# Mutations in a nanobody designed against a Menderavirus phage protein

The target was a phage protein from Menderavirus, possibly a single domain of it.

Target sequence: MFKISQDSLDELQYKVAIAIDEPDLQESYGVTEDDLLSFEHKLDRDQREFMMNEKEFQFTYGELSNSLDQNYDNWKLSGCTDSKKFYQKLKRTINDLEKYGEEHGYEKGE

Starting nanobody, numbered sequentially rather than by an antibody scheme: QVQLVESGGGLVQPGRSLRLSCAASGYTRSLYYMAWYRQAPGKQRELVASILGKRRIEYADSVKGRFTISRDNGKNTVYLQMNSLKPEDTAVYYCNVYYLRYWGQGTQVTVSS

This is the structural model for those sequences.
């Protein structure tokens, strides 16, 4: 079971919802619209614990890493202290994703 | 296709207020993340305020207490109420959705005596 904070789950749910309507983003992760619809349904049921297959893991890691980078920039470049708190939550989530990937033998993608 | 339209900019004296609006269209789902960024000449674009879902609102430290972000439920519209404007708030203000993938054309705010 992957355990996630509510703030990071909210972010992931947003990323999945956007990607369902973005064929170029789907192609970059090697996922179909149906893969993302299935993942969206899982996230809606599982509260803050769920299992991921490798495609779901790669999407989650890639999209939350992008969110991490943006919140770092908002904190450091824009002087937004509120973004520091979310950056720290995302960093913990990314660290936990890295452990989950290692435990399951998943590639991060790139 | 996604379209974002900013409005409400203008020239105002220091200490005055402006209200910016951004209407988003072309989405098949309700927008969850909406934000305002600004860019002054010769500077990098910086976050001003963001709203994620119903409860996560963030402000740049330089505008906290003076600016208020809000959204209209049922419309994909975000607002920025800008009070106590200062010359350093002079910039082009951009609406953003989807974490920098989609931007409006910007609306100029100039604060000058």
């Amino acid at each position: 079971m992957f355990k996630i904070s509510q703030d990071s789950l909210d972010e992931l749910q947003y990323k999945v919802a956007i990607a369902i309507d973005e064929p170029d983003l789907q192609e970059s992760y090697g996922v179909t619209e149906d893969d993302l619809l299935s993942f969206e349904h899982k996230l809606d049921r599982d509260q803050r614990e769920f299992m991921m297959n490798e495609k779901e893991f790669q999407f989650t890691y890639g999209e939350l890493s992008n969110s991490l980078d943006q919140n770092y920039d908002n904190w450091k470049l824009s002087g937004c202290t509120d973004s520091k708190k979310f950056y720290q939550k995302l960093k913990r989530t990314i660290n936990d994703l890295e452990k989950y990937g290692e435990e399951h033998g998943y590639e991060k993608g790139e | 296709q996604v379209q974002l339209v900013e409005s409400g900019g203008g020239l105002v004296q220091p200490g005055r207020s402006l209200r910016l609006s951004c209407a988003a269209s072309g989405y098949t789902r309700s927008l969850y993340y909406m934000a305002w960024y600004r860019q002054a000449p010769g500077k990098q674009r910086e976050l001003v305020a963001s709203i994620l879902g119903k409860r996560r609102i963030e402000y740049a430290d330089s505008v906290k207490g003076r600016f208020t972000i809000s959204r209209d439920n049922g419309k994909n519209t975000v607002y920025l109420q800008m009070n106590s404007l200062k010359p350093e708030d002079t910039a082009v203000y951009y609406c953003n959705v989807y974490y920098l993938r989609y931007w409006g054309q910007g609306t100029q705010v100039t604060v000058s005596s």

All structures and effects described here were computed by a prediction model, not measured, and real binding may differ.

1. Once R29Y/Y99L was adopted, the binder was predicted to hold the target more loosely than the reference, initially the starting design. In CDR1, R29 had rested against target A17 and formed a salt bridge with E40; in CDR3, Y99 had hydrogen-bonded to target E11. Tyrosine lacks the charge and leucine the hydroxyl, so either loss may have mattered, although the mutant could not be placed reliably.

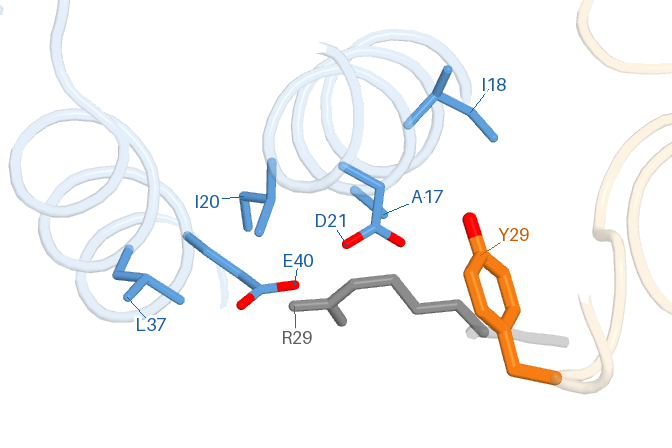
R29Y superimposed on the reference pose near target A17 and E40, with the old side chain gray, the new one orange and target residues blue. In every panel, a dashed line is a polar contact in that particular model; a bond that most other predictions lack is treated as absent in the text.

2. For the Y33L/G53Q mutant, predicted binding improved, and it became the reference. Leucine in CDR1 kept the tyrosine's contact with target Y14, while position 53 in CDR2 had no stable contact before or after. Binder Y99 gained contact with target Y14, and framework Y37 lost its hydrogen bond to target Q70. These shifts did not clearly explain the gain.

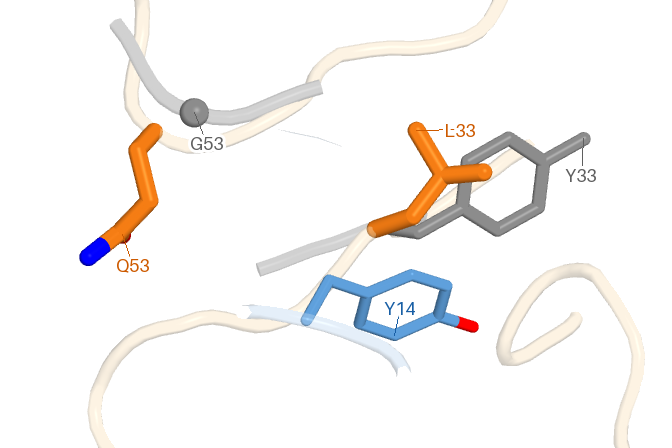
Y33L/G53Q with target Y14.

3. In this binder, L31F/R56E/Y98G sharply reduced predicted binding. L31 and Y98 had only grazed target Y14, whereas R56 in CDR2 had paired with target E11 and lain against F86. No dependable pose emerged, but glutamate facing E11 could have introduced repulsion, and glycine may have loosened CDR3.

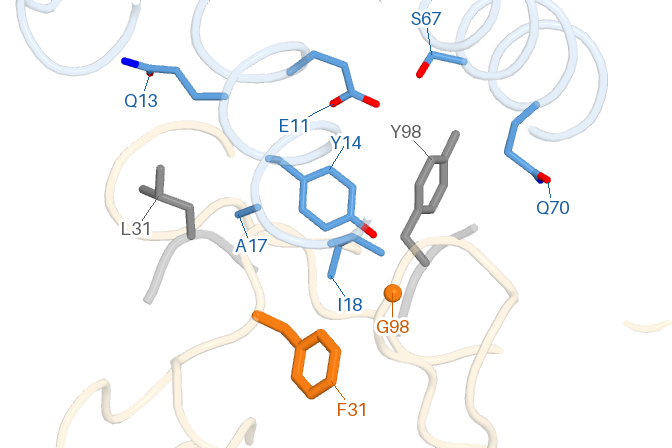
Y98G and L31F superimposed on the reference pose near target Y14, A17 and I18.

4. Incorporating T28S/Y32K/Y98L was expected to reduce affinity. T28 had hydrogen-bonded to target D21, and both tyrosines had lightly brushed target Y14. Serine retains a hydroxyl, so removing two aromatic rings near Y14 was a plausible cause, though the mutant's position was too uncertain to confirm it.

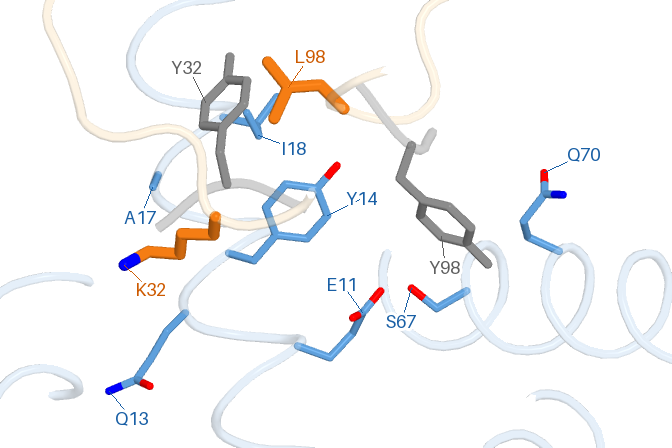
Y98L and Y32K superimposed on the reference pose near target Y14, A17 and I18.

5. Introducing R56Y/Y59F/L100F greatly lowered predicted binding and left the pose unresolved. Tyrosine could not reproduce the salt bridge from R56 to target E11. Y59 had bonded to target D82 through its backbone, which phenylalanine shares, and L100 had no lasting contact. Added bulk at 56 or 100 may have been difficult to accommodate.

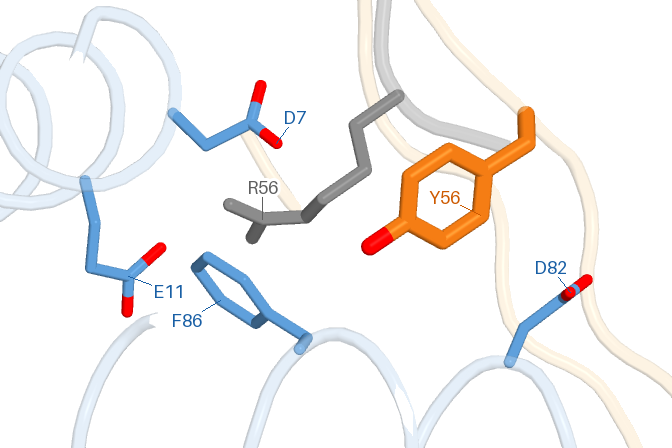
R56Y with target D7, E11, D82 and F86.

6. Once L52Y/Y59W/Y102T was adopted, the modelled binder held the target far more loosely, in no well-defined orientation. L52 in CDR2 had sat against target D10 and Y14, Y59 had bonded to target D82, and Y102 in CDR3 had hydrogen-bonded to target E22. The larger CDR2 rings might have crowded the interface, and threonine was probably too short to reach E22.

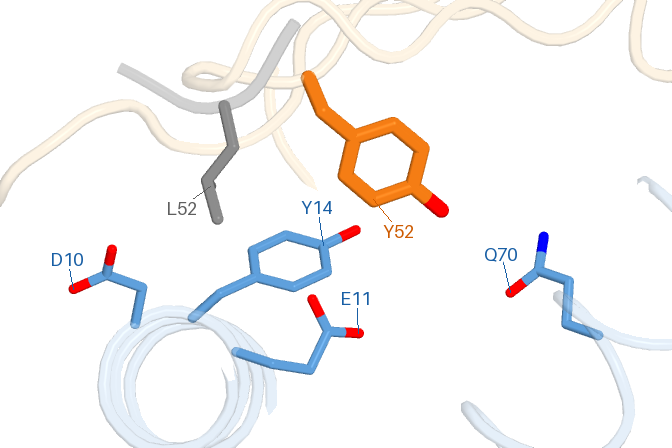
L52Y with target D10, E11, Y14 and Q70.

7. For the R56Y/Y102R mutant, predicted binding deteriorated severely. The mutations replaced the binder's partners for two target glutamates, E11 and E22. Arginine at 102 might in principle have paired with E22, but no credible complex was obtained, suggesting that complementary charge alone was insufficient.

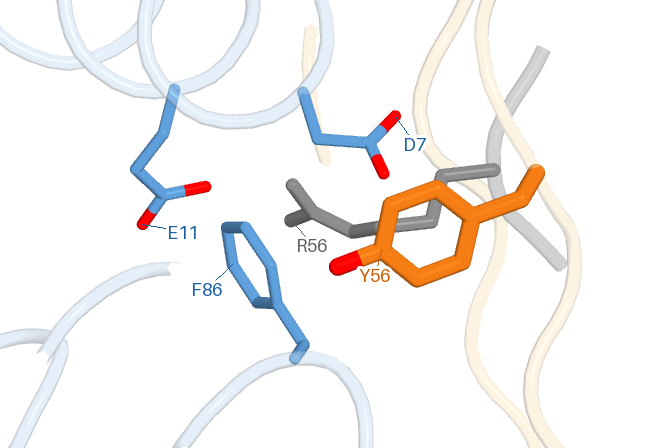
R56Y superimposed on the reference pose near target D7, E11 and F86.

8. In this binder, L31A/Y99F/L100S reduced predicted binding. Y99 had leaned on target Y14 and K15, which phenylalanine should also be able to do, and the two leucines had made little or no contact. With the new pose uncertain, the contacts offered no clear explanation.

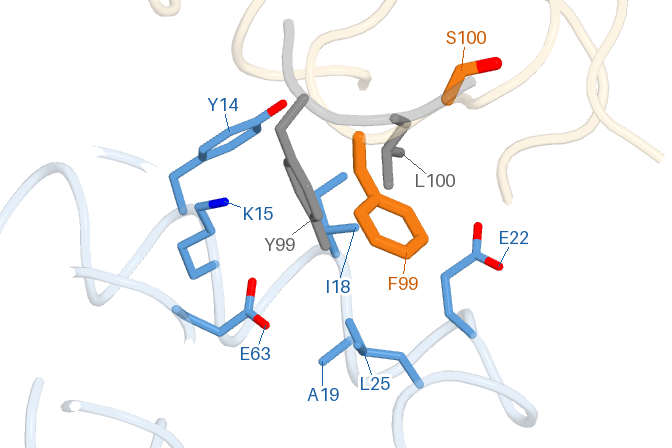
Y99F and L100S with target Y14, K15, I18 and E22.

9. Incorporating R29Y/L33Y/I57T was expected to reduce affinity substantially, and no trustworthy pose was found. Position 33 merely regained its original tyrosine beside target Y14, and I57 had scarcely reached target D82. The likelier cause was removal of R29, which had lain along target A17 and I20 while pairing with E40.

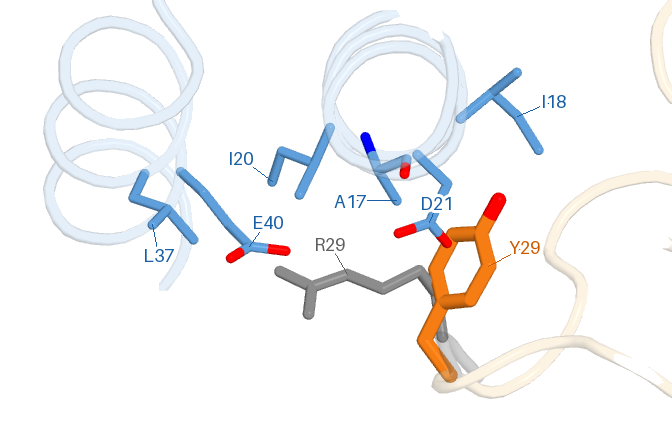
R29Y superimposed on the reference pose near target A17, I20 and E40.

10. Introducing L31I/Y32R/R101N markedly lowered predicted binding. L31 and Y32 had made glancing contact with target Y14, and R101 in CDR3 had no persistent partner. The mutant could not be positioned with confidence. Like the earlier lysine, arginine at 32 may have suited the largely nonpolar surface around target Y14 poorly.

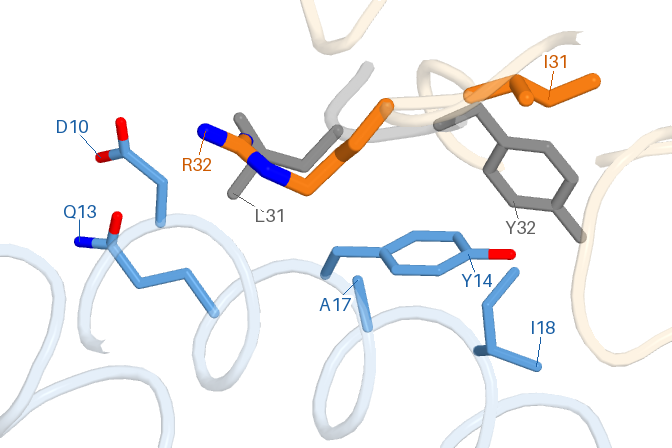
Y32R and L31I superimposed on the reference pose near target Y14, A17 and I18.

11. Once Y59W/Y102W was adopted, the binder was predicted to bind more loosely, with its placement in doubt. The tyrosines had bonded to target D82, through the backbone, and to target E22, respectively. Tryptophan preserved aromatic character, but its larger ring may have fitted poorly at either site.

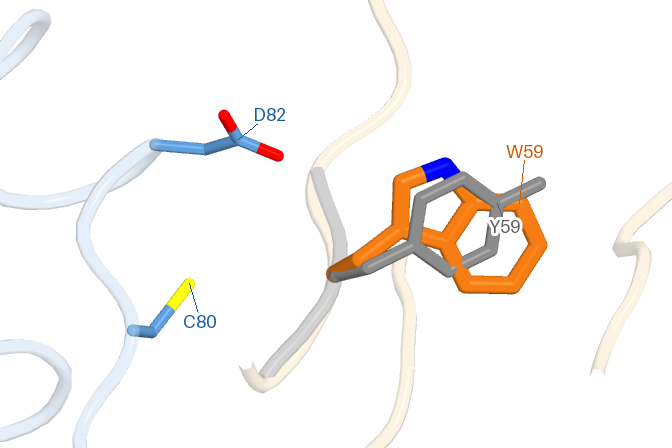
Y59W with target C80 and D82.

12. For the L33Y/M34V/L100P mutant, predicted binding improved greatly, and it became the reference. The restored Y33 still lay against target Y14 and also hydrogen-bonded to Q70, which leucine cannot do. Binder Y37 regained its bond to target Q70, Y27 met target I18, and T28 added a backbone bond to target D21. Binder R55 lost its packing against target D10, as did Y99 against target Y14 and K15. Positions 34 and 100 made no stable contact before or after. Because the starting design's Y33 had lacked the Q70 bond, valine or the rigid proline may have helped indirectly by reshaping the loops.

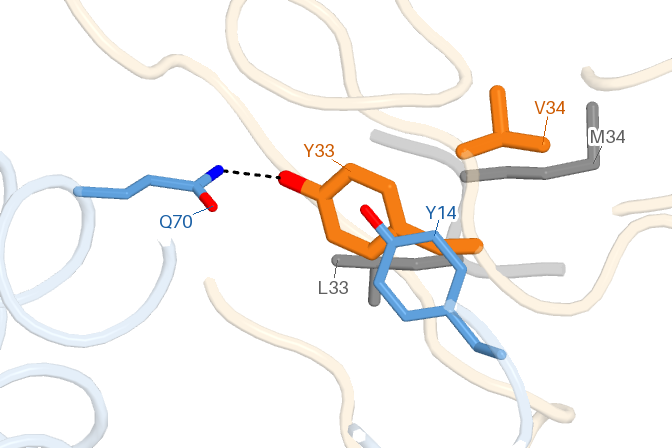
L33Y/M34V with target Y14 and Q70.

13. In this binder, Y33Q/Y59F strongly reduced predicted binding and gave no reliable pose. Y59 had only skimmed target C80, whereas Y33 had engaged both target Y14 and Q70. Glutamine can form hydrogen bonds but offers less nonpolar surface than tyrosine or leucine, so poorer packing against Y14 was a reasonable inference.

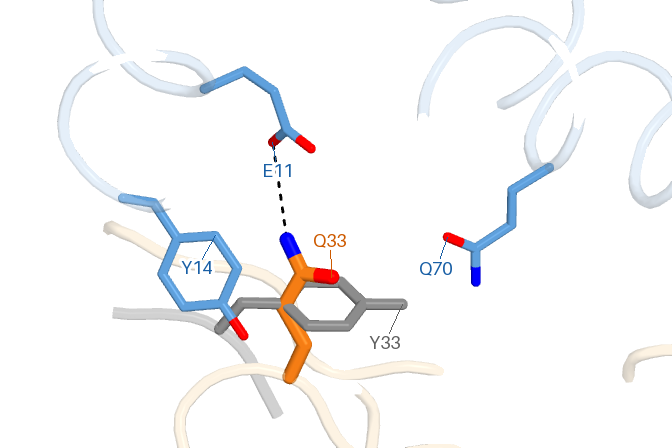
Y33Q with target E11, Y14 and Q70.

14. Incorporating Y32V/Y33M/L52S was expected to cause a large loss of affinity. All three original residues had contacted target Y14, with Y32 also covering target Q13 and A17 and Y33 bonding to target Q70. Although the new arrangement was indeterminate, these smaller side chains probably stripped away much of the enclosure around Y14.

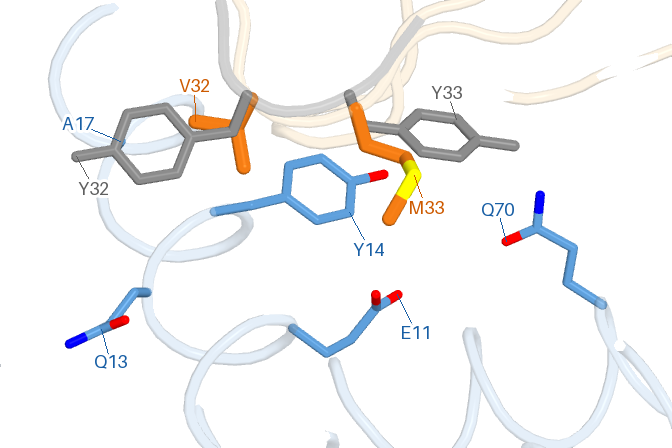
Y32V and Y33M superimposed on the reference pose near target Y14, A17 and Q70.

15. Introducing R29Y/V34M lowered predicted binding steeply, again without a dependable pose. Every mutant carrying R29Y had fared worse, consistent with a need for arginine's reach and charge at target E40. However, reverting V34, which had no stable target contact, might also have undone an indirect benefit.

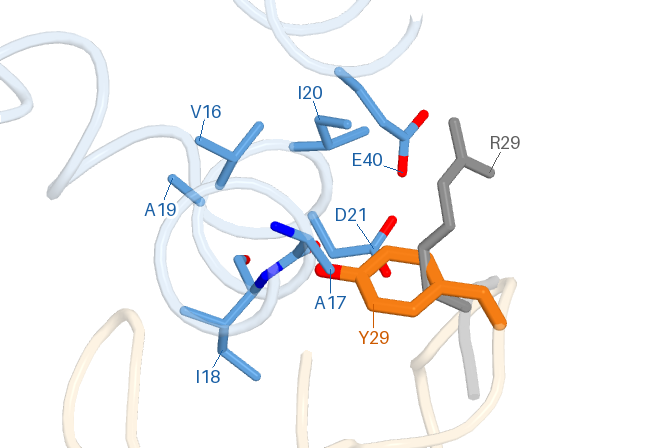
R29Y superimposed on the reference pose near target A17, I20, D21 and E40.

16. Once Y27H/T28N/R56F was adopted, the binder was predicted to bind much more loosely. In CDR1, H27 gave up the tyrosine's contact with target I18 and only brushed D21 and E22, while N28 lost all of the threonine's interactions with target D21. F56 stayed against target F86 but could not pair with E11. The weakened hold of CDR1 offered one explanation.

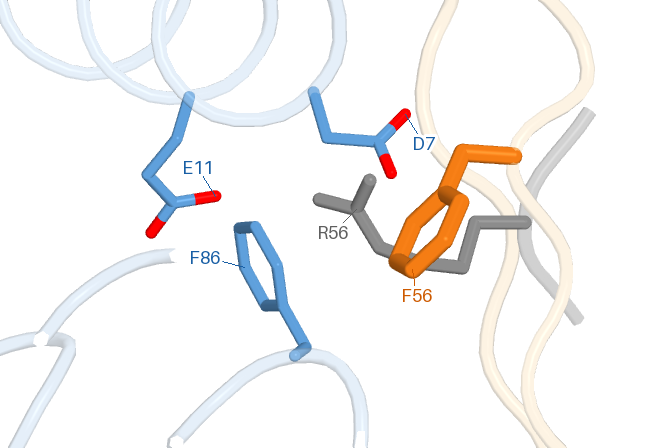
R56F with target D7, E11 and F86.

17. For the R56I/Y102F mutant, predicted binding remained about the same, and the reference was retained. I56 lost contact with target E11 and F86, and F102 stayed against target E22 without the hydrogen bond. Elsewhere, some packing was lost, binder Q44 met target L77, and binder E58 bonded to the backbone of target D82 while approaching its like charge. Neither the R56 salt bridge nor the Y102 hydroxyl therefore appeared essential, so their loss alone was unlikely to explain the earlier declines.

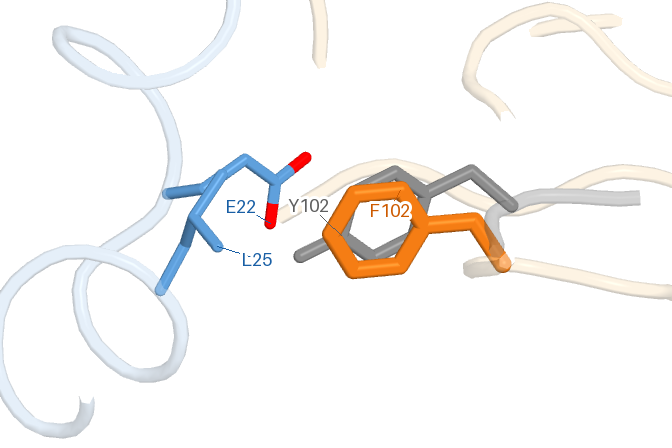
Y102F with target E22 and L25.

18. In this binder, Y32F/Y59F/V97Y boosted predicted binding, and the mutant became the reference. V97 in CDR3 had hardly reached target Y14 and I18, whereas Y97 lay against I18, hydrogen-bonded to E22 and made a backbone bond with Y14. F32 kept target Y14 and A17 but not Q13, and F59 made a backbone bond to target D82. Binder Y99 gained a backbone bond to target N66, while Y27 lost target I18 and T28 its backbone bond to target D21. The longer, hydroxyl-tipped Y97 was a plausible source of the gain, although it was not tested alone.

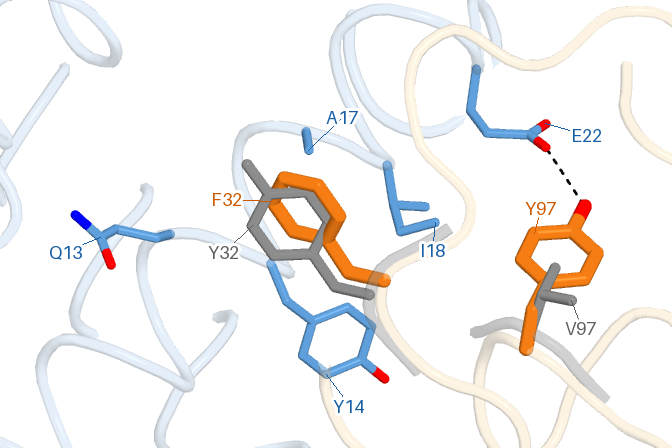
Y32F and V97Y with target Y14, A17, I18 and E22.

19. Incorporating F32L/Y97N was expected to reduce affinity greatly. L32 made only marginal contact with target Y14 and A17, and N97 scarcely met Y14 and I18 and did not bond to E22. Hydrogen bonds from binder Y33 to target Q70 and from Y37 to target N74 also disappeared, as did contact between Y98 and target L25. The smaller side chains apparently failed to fill the space along the target helix.

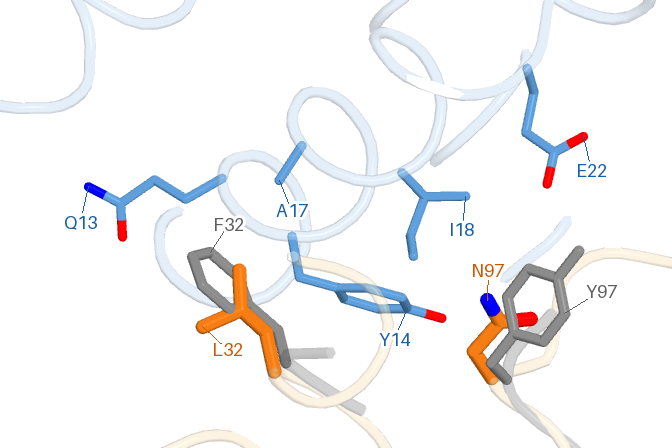
Y97N and F32L with target Y14, A17, I18 and E22.

The best design overall was mutant 18, which carried Y32F/M34V/G53Q/Y59F/V97Y/L100P. It had a confidently modelled interface and was predicted to bind far better than the starting design.

Final sequence: QVQLVESGGGLVQPGRSLRLSCAASGYTRSLFYVAWYRQAPGKQRELVASILQKRRIEFADSVKGRFTISRDNGKNTVYLQMNSLKPEDTAVYYCNYYYPRYWGQGTQVTVSS

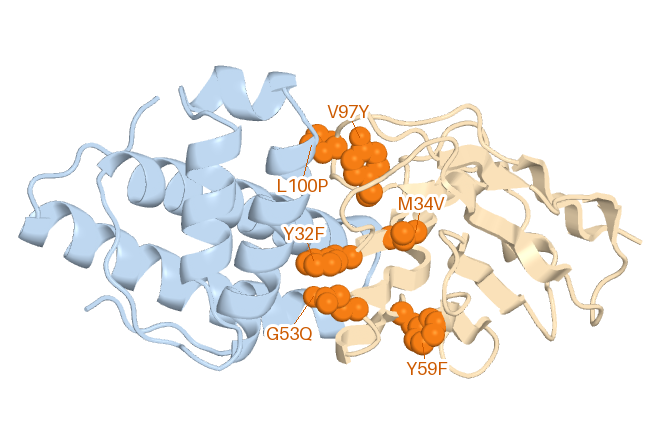
The final complex, with the target pale blue, the binder pale orange and side chains that differ from the start as orange spheres.

Overall, the predictions favored a binder that enclosed the helical patch of target Y14, A17 and I18, with an aromatic ring at 32, leucine at 52 and tyrosine at 97, whose hydroxyl reached target E22. Position 33 needed nonpolar bulk, with tyrosine adding a bond to target Q70. They also favored arginine at 29 opposite target E40, and valine at 34 together with proline at 100, presumably for loop shape.

Around this core, binder Y37 bonded to target Q70 and N74, Y98 to target E63, and Y99 to target N66 and D73. Framework L47, D61 and K64, with E58 and F59, held the target stretch from S78 to S83. Binder R55 and R56 paired with target D10 and E11, although isoleucine at 56 was tolerated alongside phenylalanine at 102.

The predictions disfavored charged or smaller residues at 32, a short polar residue at 97, glutamine or methionine at 33, tyrosine at 29, acidic or aromatic residues at 56, tryptophan at 59, and departures from tyrosine or phenylalanine at 102. Because every mutant combined several changes, these preferences remained inferences about the individual positions.